Target, UPF0122 protein GX299_10675 (possibly a single domain of it): MDDILELTLLYDFYGELLTQKQKLVYEMYYQNDLSLSEIGQELSVSRQAVRDQLKRTEGILYGYEQKLQLVSRFLQQQRAVRQMKHMIEELEKQYSLSEEGIAALEKIKGIADEILE

Starting antibody Fv: VH: EVQLLESGGGLVQPGGSLRLSCAASGFTFSSYAMSWVRQAPGKGLEWVSSIRKDGSSTYYADSVKGRFTISRDNSKNTLYLQMNSLRAEDTAVYYCARDLESERRVRYEFTVWGQGTTVTVSS VL: QAVLTQPASLSASPGASASLTCTLRSGINVRAYKIYWYQQKPGSPPQYLLRYSPDSSKQQGSGVPSRFSGSKDASANAGILLISGLQSEDEADYYCMIGGNGEAVFGGGTKLTVL

The site comprised the target loop residues Asp33 and Leu34 and flanking helical residues, including Tyr29 to Asn32, Glu38, Gln41 and Glu42, with Ile4 nearby. Antibody residues carry the prefix H: (heavy chain) or L: (light chain), target residues have no prefix, and numbering is sequential along each chain. All structures and outcomes described here were computed, not measured. Each trial was compared with the reference, the best design up to that point.

Trial 1 put leucine in place of L:Tyr33, a CDR-L1 residue that rested against Asn32. The modelled interface deteriorated. The variant could not be placed reliably on the target, so a need for a flat ring here was only a tentative inference.

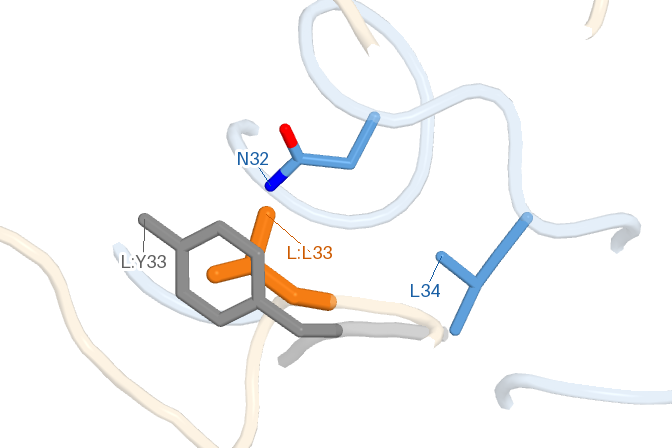
Leucine (orange) in place of L:Tyr33 (gray), with target residues Asn32 and Leu34 in blue. Here and below, any dashes link polar atoms that lie close in one sampled model; a bond that most other predictions lack is treated as absent in the text.

Trial 2 tested serine in place of L:Pro54, which lay against Glu38 and Glu42 from CDR-L2. A sharp deterioration of the modelled interface followed, and no dependable binding arrangement emerged. Serine may have offered too little nonpolar surface to this helix.

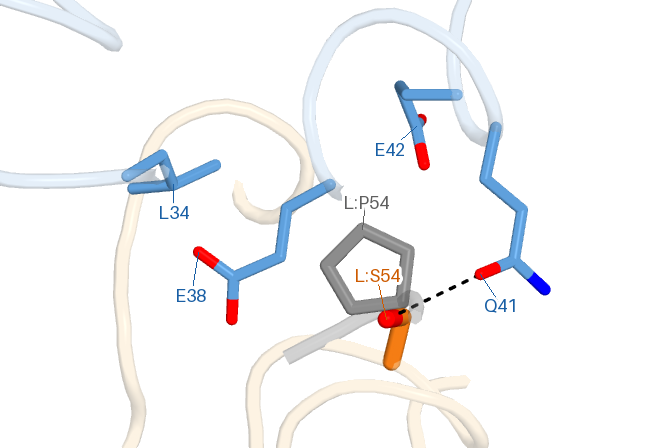
Serine in place of L:Pro54, with Leu34, Glu38, Gln41 and Glu42.

In trial 3, histidine stood in place of the neighbouring L:Asp55, which contacted Glu38 and Gln41. The modelled interface deteriorated. The antibody's position became uncertain, leaving no contacts to explain the result.

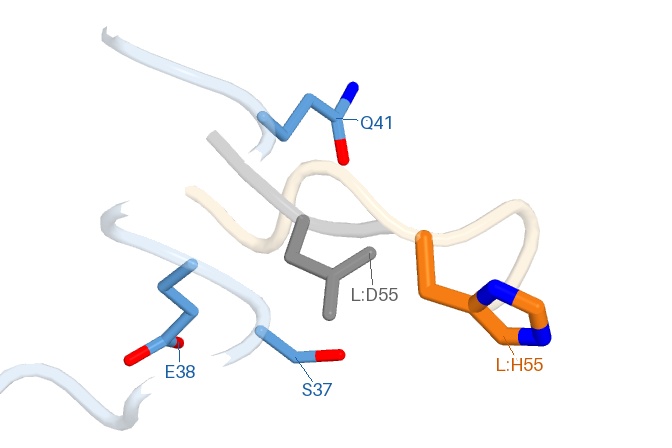
Histidine in place of L:Asp55, overlaid on the earlier design's pose, with Ser37, Glu38 and Gln41.

Trial 4 introduced aspartate in place of L:Lys34 in CDR-L1. The lysine formed a salt bridge with Asp33, hydrogen-bonded to its backbone and leaned on Leu34. The modelled interface deteriorated severely. No trustworthy complex was obtained, but the charge reversal probably turned attraction to Asp33 into repulsion.

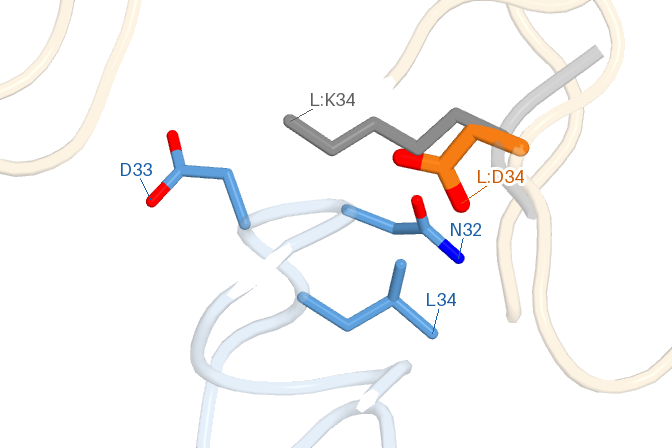
Aspartate in place of L:Lys34, with Asn32, Asp33 and Leu34.

Trial 5 examined histidine in place of H:Arg104, a CDR-H3 residue salt-bridged to Asp2. The modelled interface was essentially unchanged, and the reference was retained. Histidine settled against Ile4, perhaps offsetting the lost charge pair.

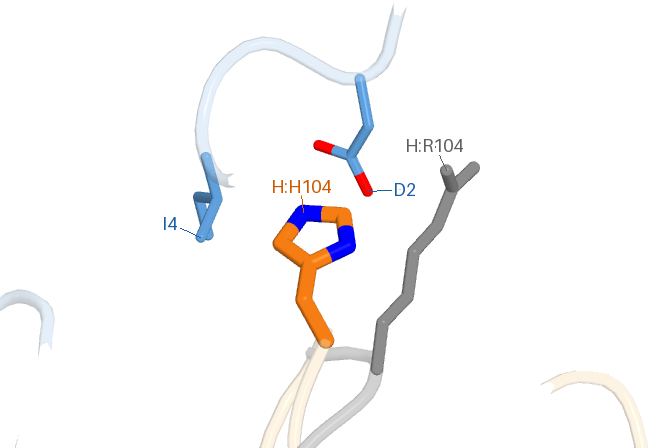
Histidine in place of H:Arg104, with Asp2 and Ile4.

Trial 6 put valine in place of L:Ser53, which touched and hydrogen-bonded to Glu38 from CDR-L2. The modelled interface improved, and this variant became the reference. Valine stayed against Glu38 without the hydrogen bond, while L:Lys34 lost its packing against Asp33 and L:Asp55 against Glu38. Nonpolar bulk beside the glutamate's carbon chain apparently mattered more than the hydroxyl.

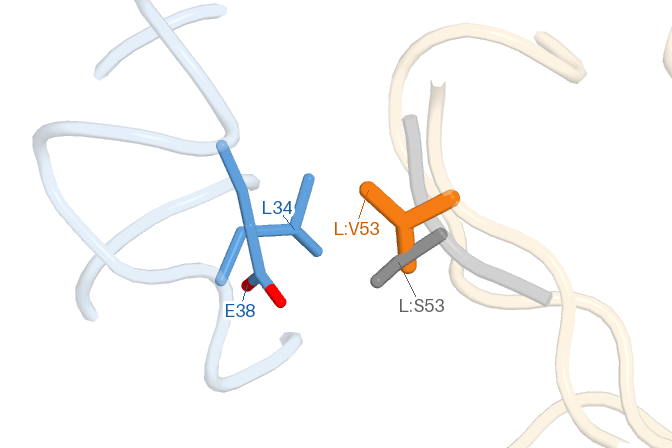
Valine in place of L:Ser53, with Leu34 and Glu38.

Trial 7 used glutamine in place of L:Tyr33, whose ring lay on Asn32. The modelled interface deteriorated. Glutamine only grazed Asn32 and Leu34, suggesting that a flexible amide substituted poorly for a rigid ring.

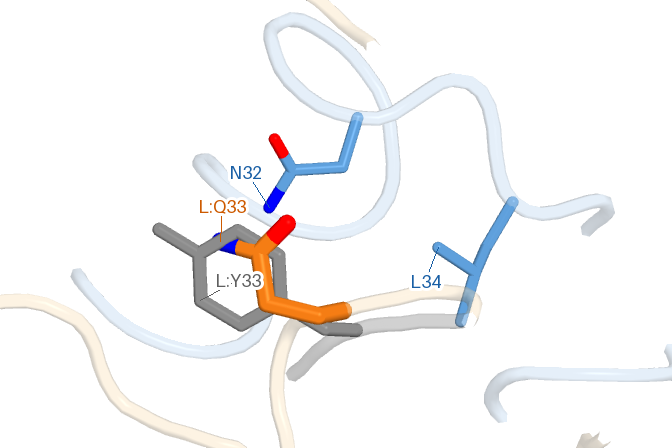
Glutamine in place of L:Tyr33, with Asn32 and Leu34.

Trial 8 combined arginine in place of L:Tyr33 with aspartate in place of L:Gly99 in CDR-L3. The tyrosine rested on Asn32, which the glycine merely brushed. With both mutations, the modelled interface deteriorated. Arginine contacted and hydrogen-bonded to Asn32, aspartate remained marginal, and H:Arg104 gained bonds to Tyr29, but L:Pro54 lost Glu42. Neither mutation could be blamed individually.

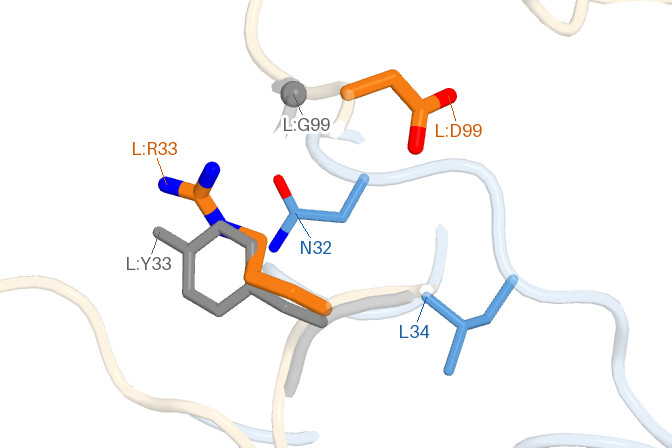
Arginine in place of L:Tyr33 and aspartate in place of L:Gly99, with Asn32 and Leu34.

Trial 9 tested arginine in place of L:Gly100, a CDR-L3 residue just within reach of Gln31 and Asn32. The modelled interface deteriorated. Arginine found no lasting partner, and the backbone hydrogen bond between L:Asn101 and Gln31 disappeared, although H:Arg104 engaged Tyr29. The long side chain may have disturbed CDR-L3.

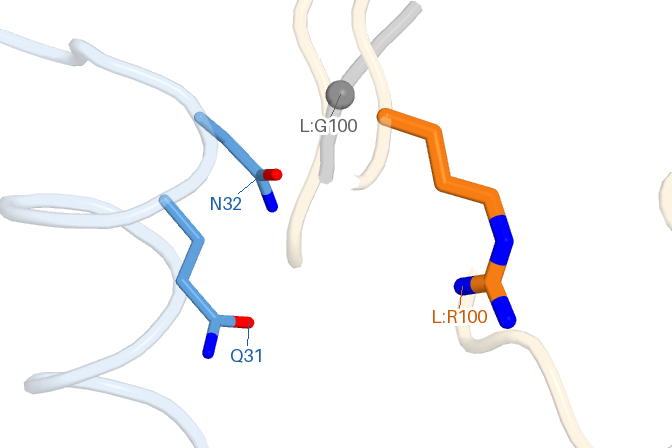
Arginine in place of L:Gly100, with Gln31 and Asn32.

Trial 10 paired phenylalanine in place of L:Arg31 with glutamine in place of L:Gly100. The CDR-L1 arginine held Glu42 through a salt bridge and a hydrogen bond to its backbone; the glycine skimmed Gln31 and Asn32. The result was a deterioration of the modelled interface. Phenylalanine kept only packing against Glu42, glutamine made no persistent contact, and L:Asn101 lost its backbone bond to Gln31. These polar losses plausibly outweighed gains at Tyr29 and Asp33, though the mutations were not separated.

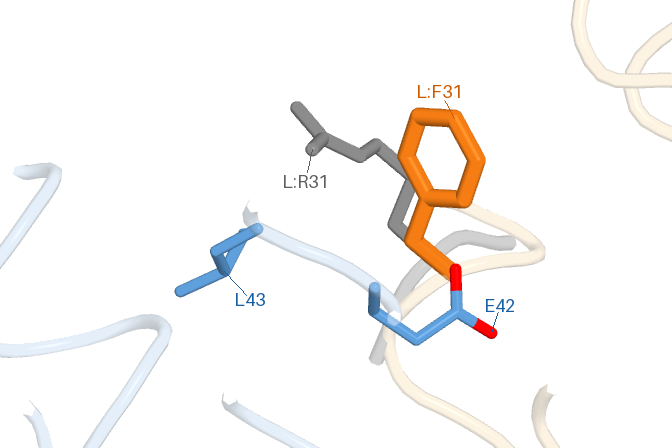
Phenylalanine in place of L:Arg31, with Glu42 and Leu43.

Trial 11 combined threonine in place of L:Pro54, then resting on Gln41 and Glu42, with asparagine in place of L:Gly100, at the fringe of Gln31 and Asn32. The modelled interface improved, and both mutations entered the reference. Threonine preserved the packing and added a hydrogen bond to Gln41, whereas asparagine had no consistent target partner. H:Arg104 left Ile4 and bonded to Tyr29. The threonine contacts offered a plausible explanation, but credit belonged to the pair.

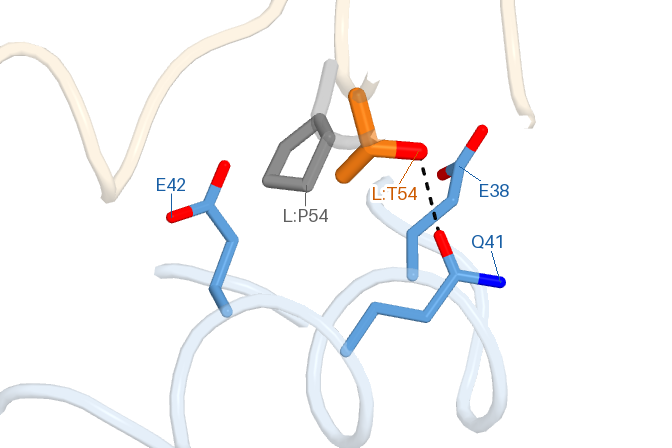
Threonine in place of L:Pro54, with Glu38, Gln41 and Glu42.

Trial 12 put serine in place of L:Thr54, which bonded to Gln41 and lay against it and Glu42. The modelled interface deteriorated. Serine scarcely reached Gln41, and L:Arg31 lost its bond to the Glu42 backbone. Together with trial 2, this suggested that the position needed the carbon bulk of proline or threonine, and that a hydroxyl alone was insufficient.

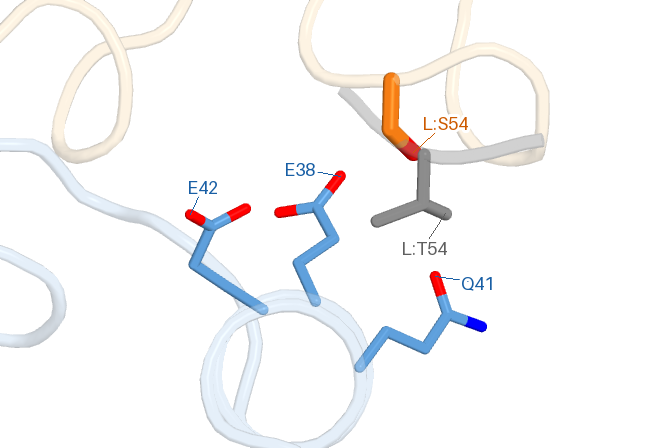
Serine in place of L:Thr54, with Glu38, Gln41 and Glu42.

In trial 13, histidine stood in place of L:Tyr33, still lying against Asn32. The modelled interface held about level, and tyrosine was kept. Histidine touched Asn32 and Leu34 only lightly, as glutamine had, so contacts did not explain the difference between them. An aromatic ring may have helped to shape the loop.

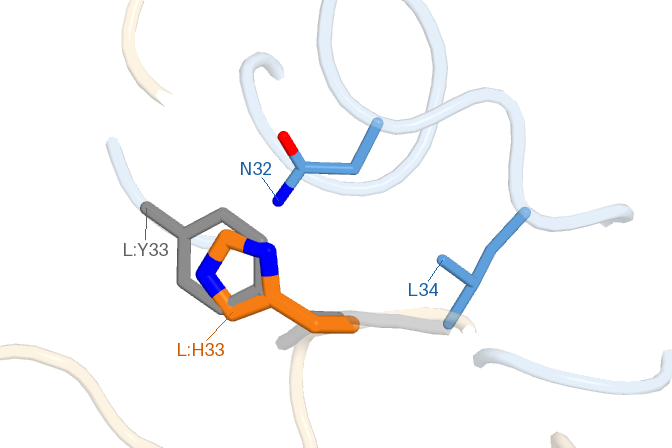
Histidine in place of L:Tyr33, with Asn32 and Leu34.

Trial 14 introduced glycine in place of L:Ser56, a CDR-L2 residue hydrogen-bonded to Gln41. The modelled interface improved, and the mutation was carried forward. Glycine hardly met Gln41, but H:Arg105 gained a bond to the Asn32 backbone and L:Asn101 settled against Gln31. Greater backbone freedom may have allowed a better fit elsewhere.

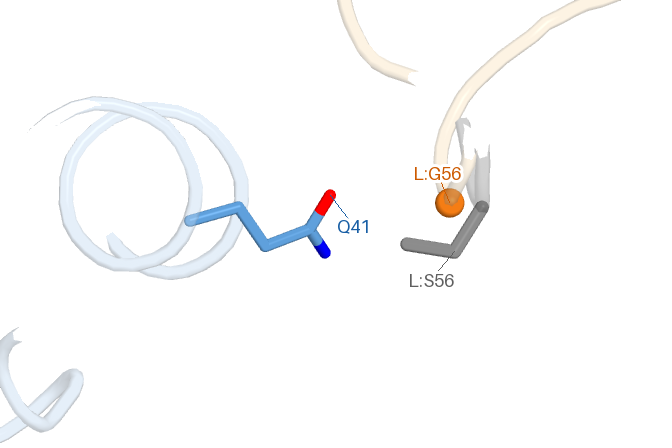
Glycine in place of L:Ser56, with Gln41.

Trial 15 examined threonine in place of L:Asn101, which lay against Gln31 and shared a backbone-to-backbone hydrogen bond with it. The modelled interface showed no appreciable change, so the reference stood. Threonine lost the packing but kept the bond, suggesting that the main chain mattered most here.

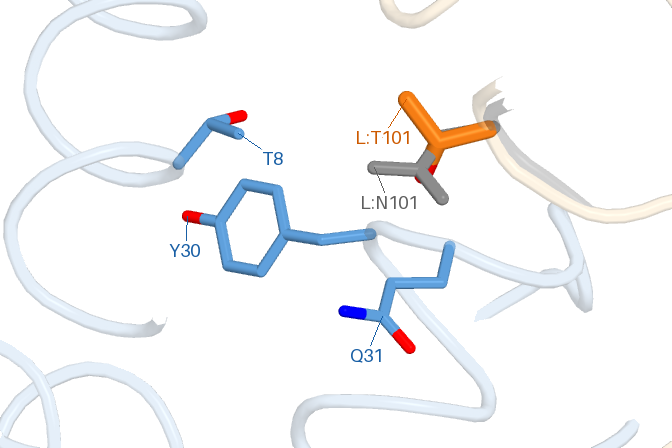
Threonine in place of L:Asn101, with Thr8, Tyr30 and Gln31.

Trial 16 tested tyrosine in place of H:Ser102, which hydrogen-bonded to Asp33 from CDR-H3. The modelled interface deteriorated greatly. Tyrosine made no stable contact and H:Arg104 lost Tyr29, while H:Arg105 picked up Ile4, Tyr30 and Asp33. The ring was probably too large for the serine's space and rearranged the loop.

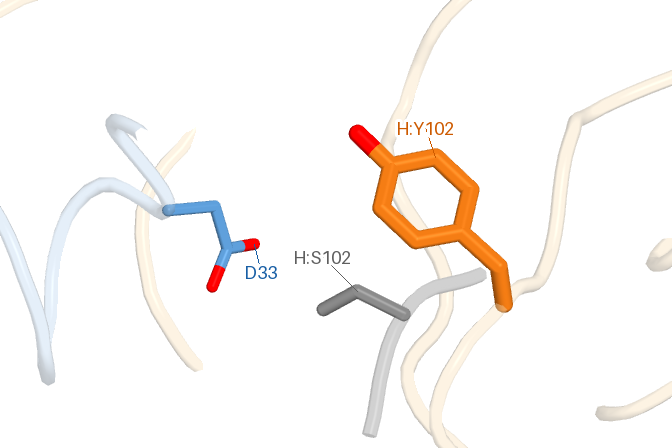
Tyrosine in place of H:Ser102, with Asp33.

Trial 17 put valine in place of H:Arg104, which by then hydrogen-bonded to Tyr29, rested on Tyr29 and Tyr30, and formed a salt bridge with Asp33. The modelled interface deteriorated. Valine reached only Ile4, and H:Arg105 and L:Lys34 lost bonds to the Asn32 and Asp33 backbones, respectively. Histidine may have been tolerated in trial 5 because the arginine had not yet formed this network.

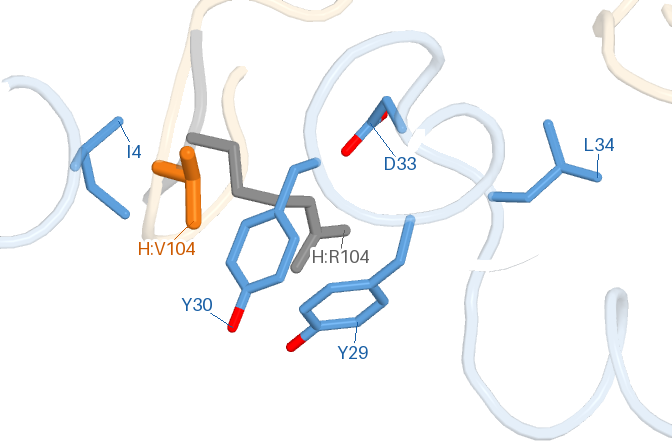
Valine in place of H:Arg104, with Ile4, Tyr29, Tyr30, Asp33 and Leu34.

The best design overall came from trial 14: VH: EVQLLESGGGLVQPGGSLRLSCAASGFTFSSYAMSWVRQAPGKGLEWVSSIRKDGSSTYYADSVKGRFTISRDNSKNTLYLQMNSLRAEDTAVYYCARDLESERRVRYEFTVWGQGTTVTVSS VL: QAVLTQPASLSASPGASASLTCTLRSGINVRAYKIYWYQQKPGSPPQYLLRYVTDGSKQQGSGVPSRFSGSKDASANAGILLISGLQSEDEADYYCMIGNNGEAVFGGGTKLTVL

It carried valine in place of L:Ser53, threonine in place of L:Pro54, glycine in place of L:Ser56 and asparagine in place of L:Gly100. Its modelled interface was greatly improved over the start and was predicted with moderate confidence.

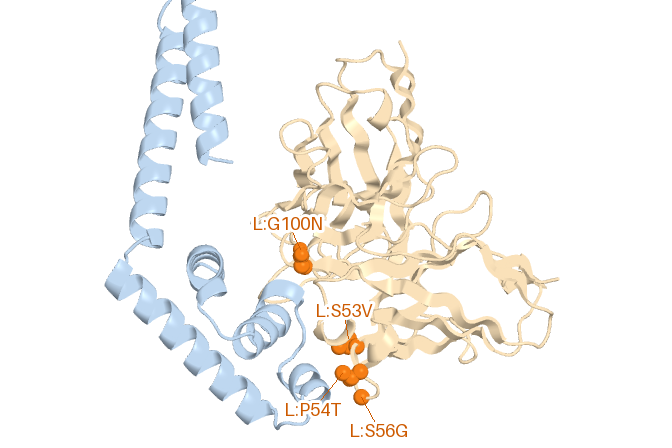
The final complex, with the target pale blue, the antibody pale orange and side chains differing from the start as orange spheres.

Overall, the predictions favored positive charges and hydrogen-bond donors facing this acidic site: L:Lys34, H:Arg104, the small H:Ser102 and the untested H:Arg107 around Asp33, and L:Arg31 at Glu42. Along the helix from Glu38 to Glu42, they favored compact side chains with some nonpolar bulk, as in L:Val53 and L:Thr54, together with the flexible L:Gly56. Near Gln31 and Asn32, they favored an aromatic ring such as L:Tyr33 and an intact backbone bond from L:Asn101. They disfavored an acid replacing L:Lys34, a bulky ring replacing H:Ser102, valine replacing H:Arg104, serine replacing L:Thr54, histidine replacing L:Asp55 and, less certainly, long side chains replacing L:Gly100.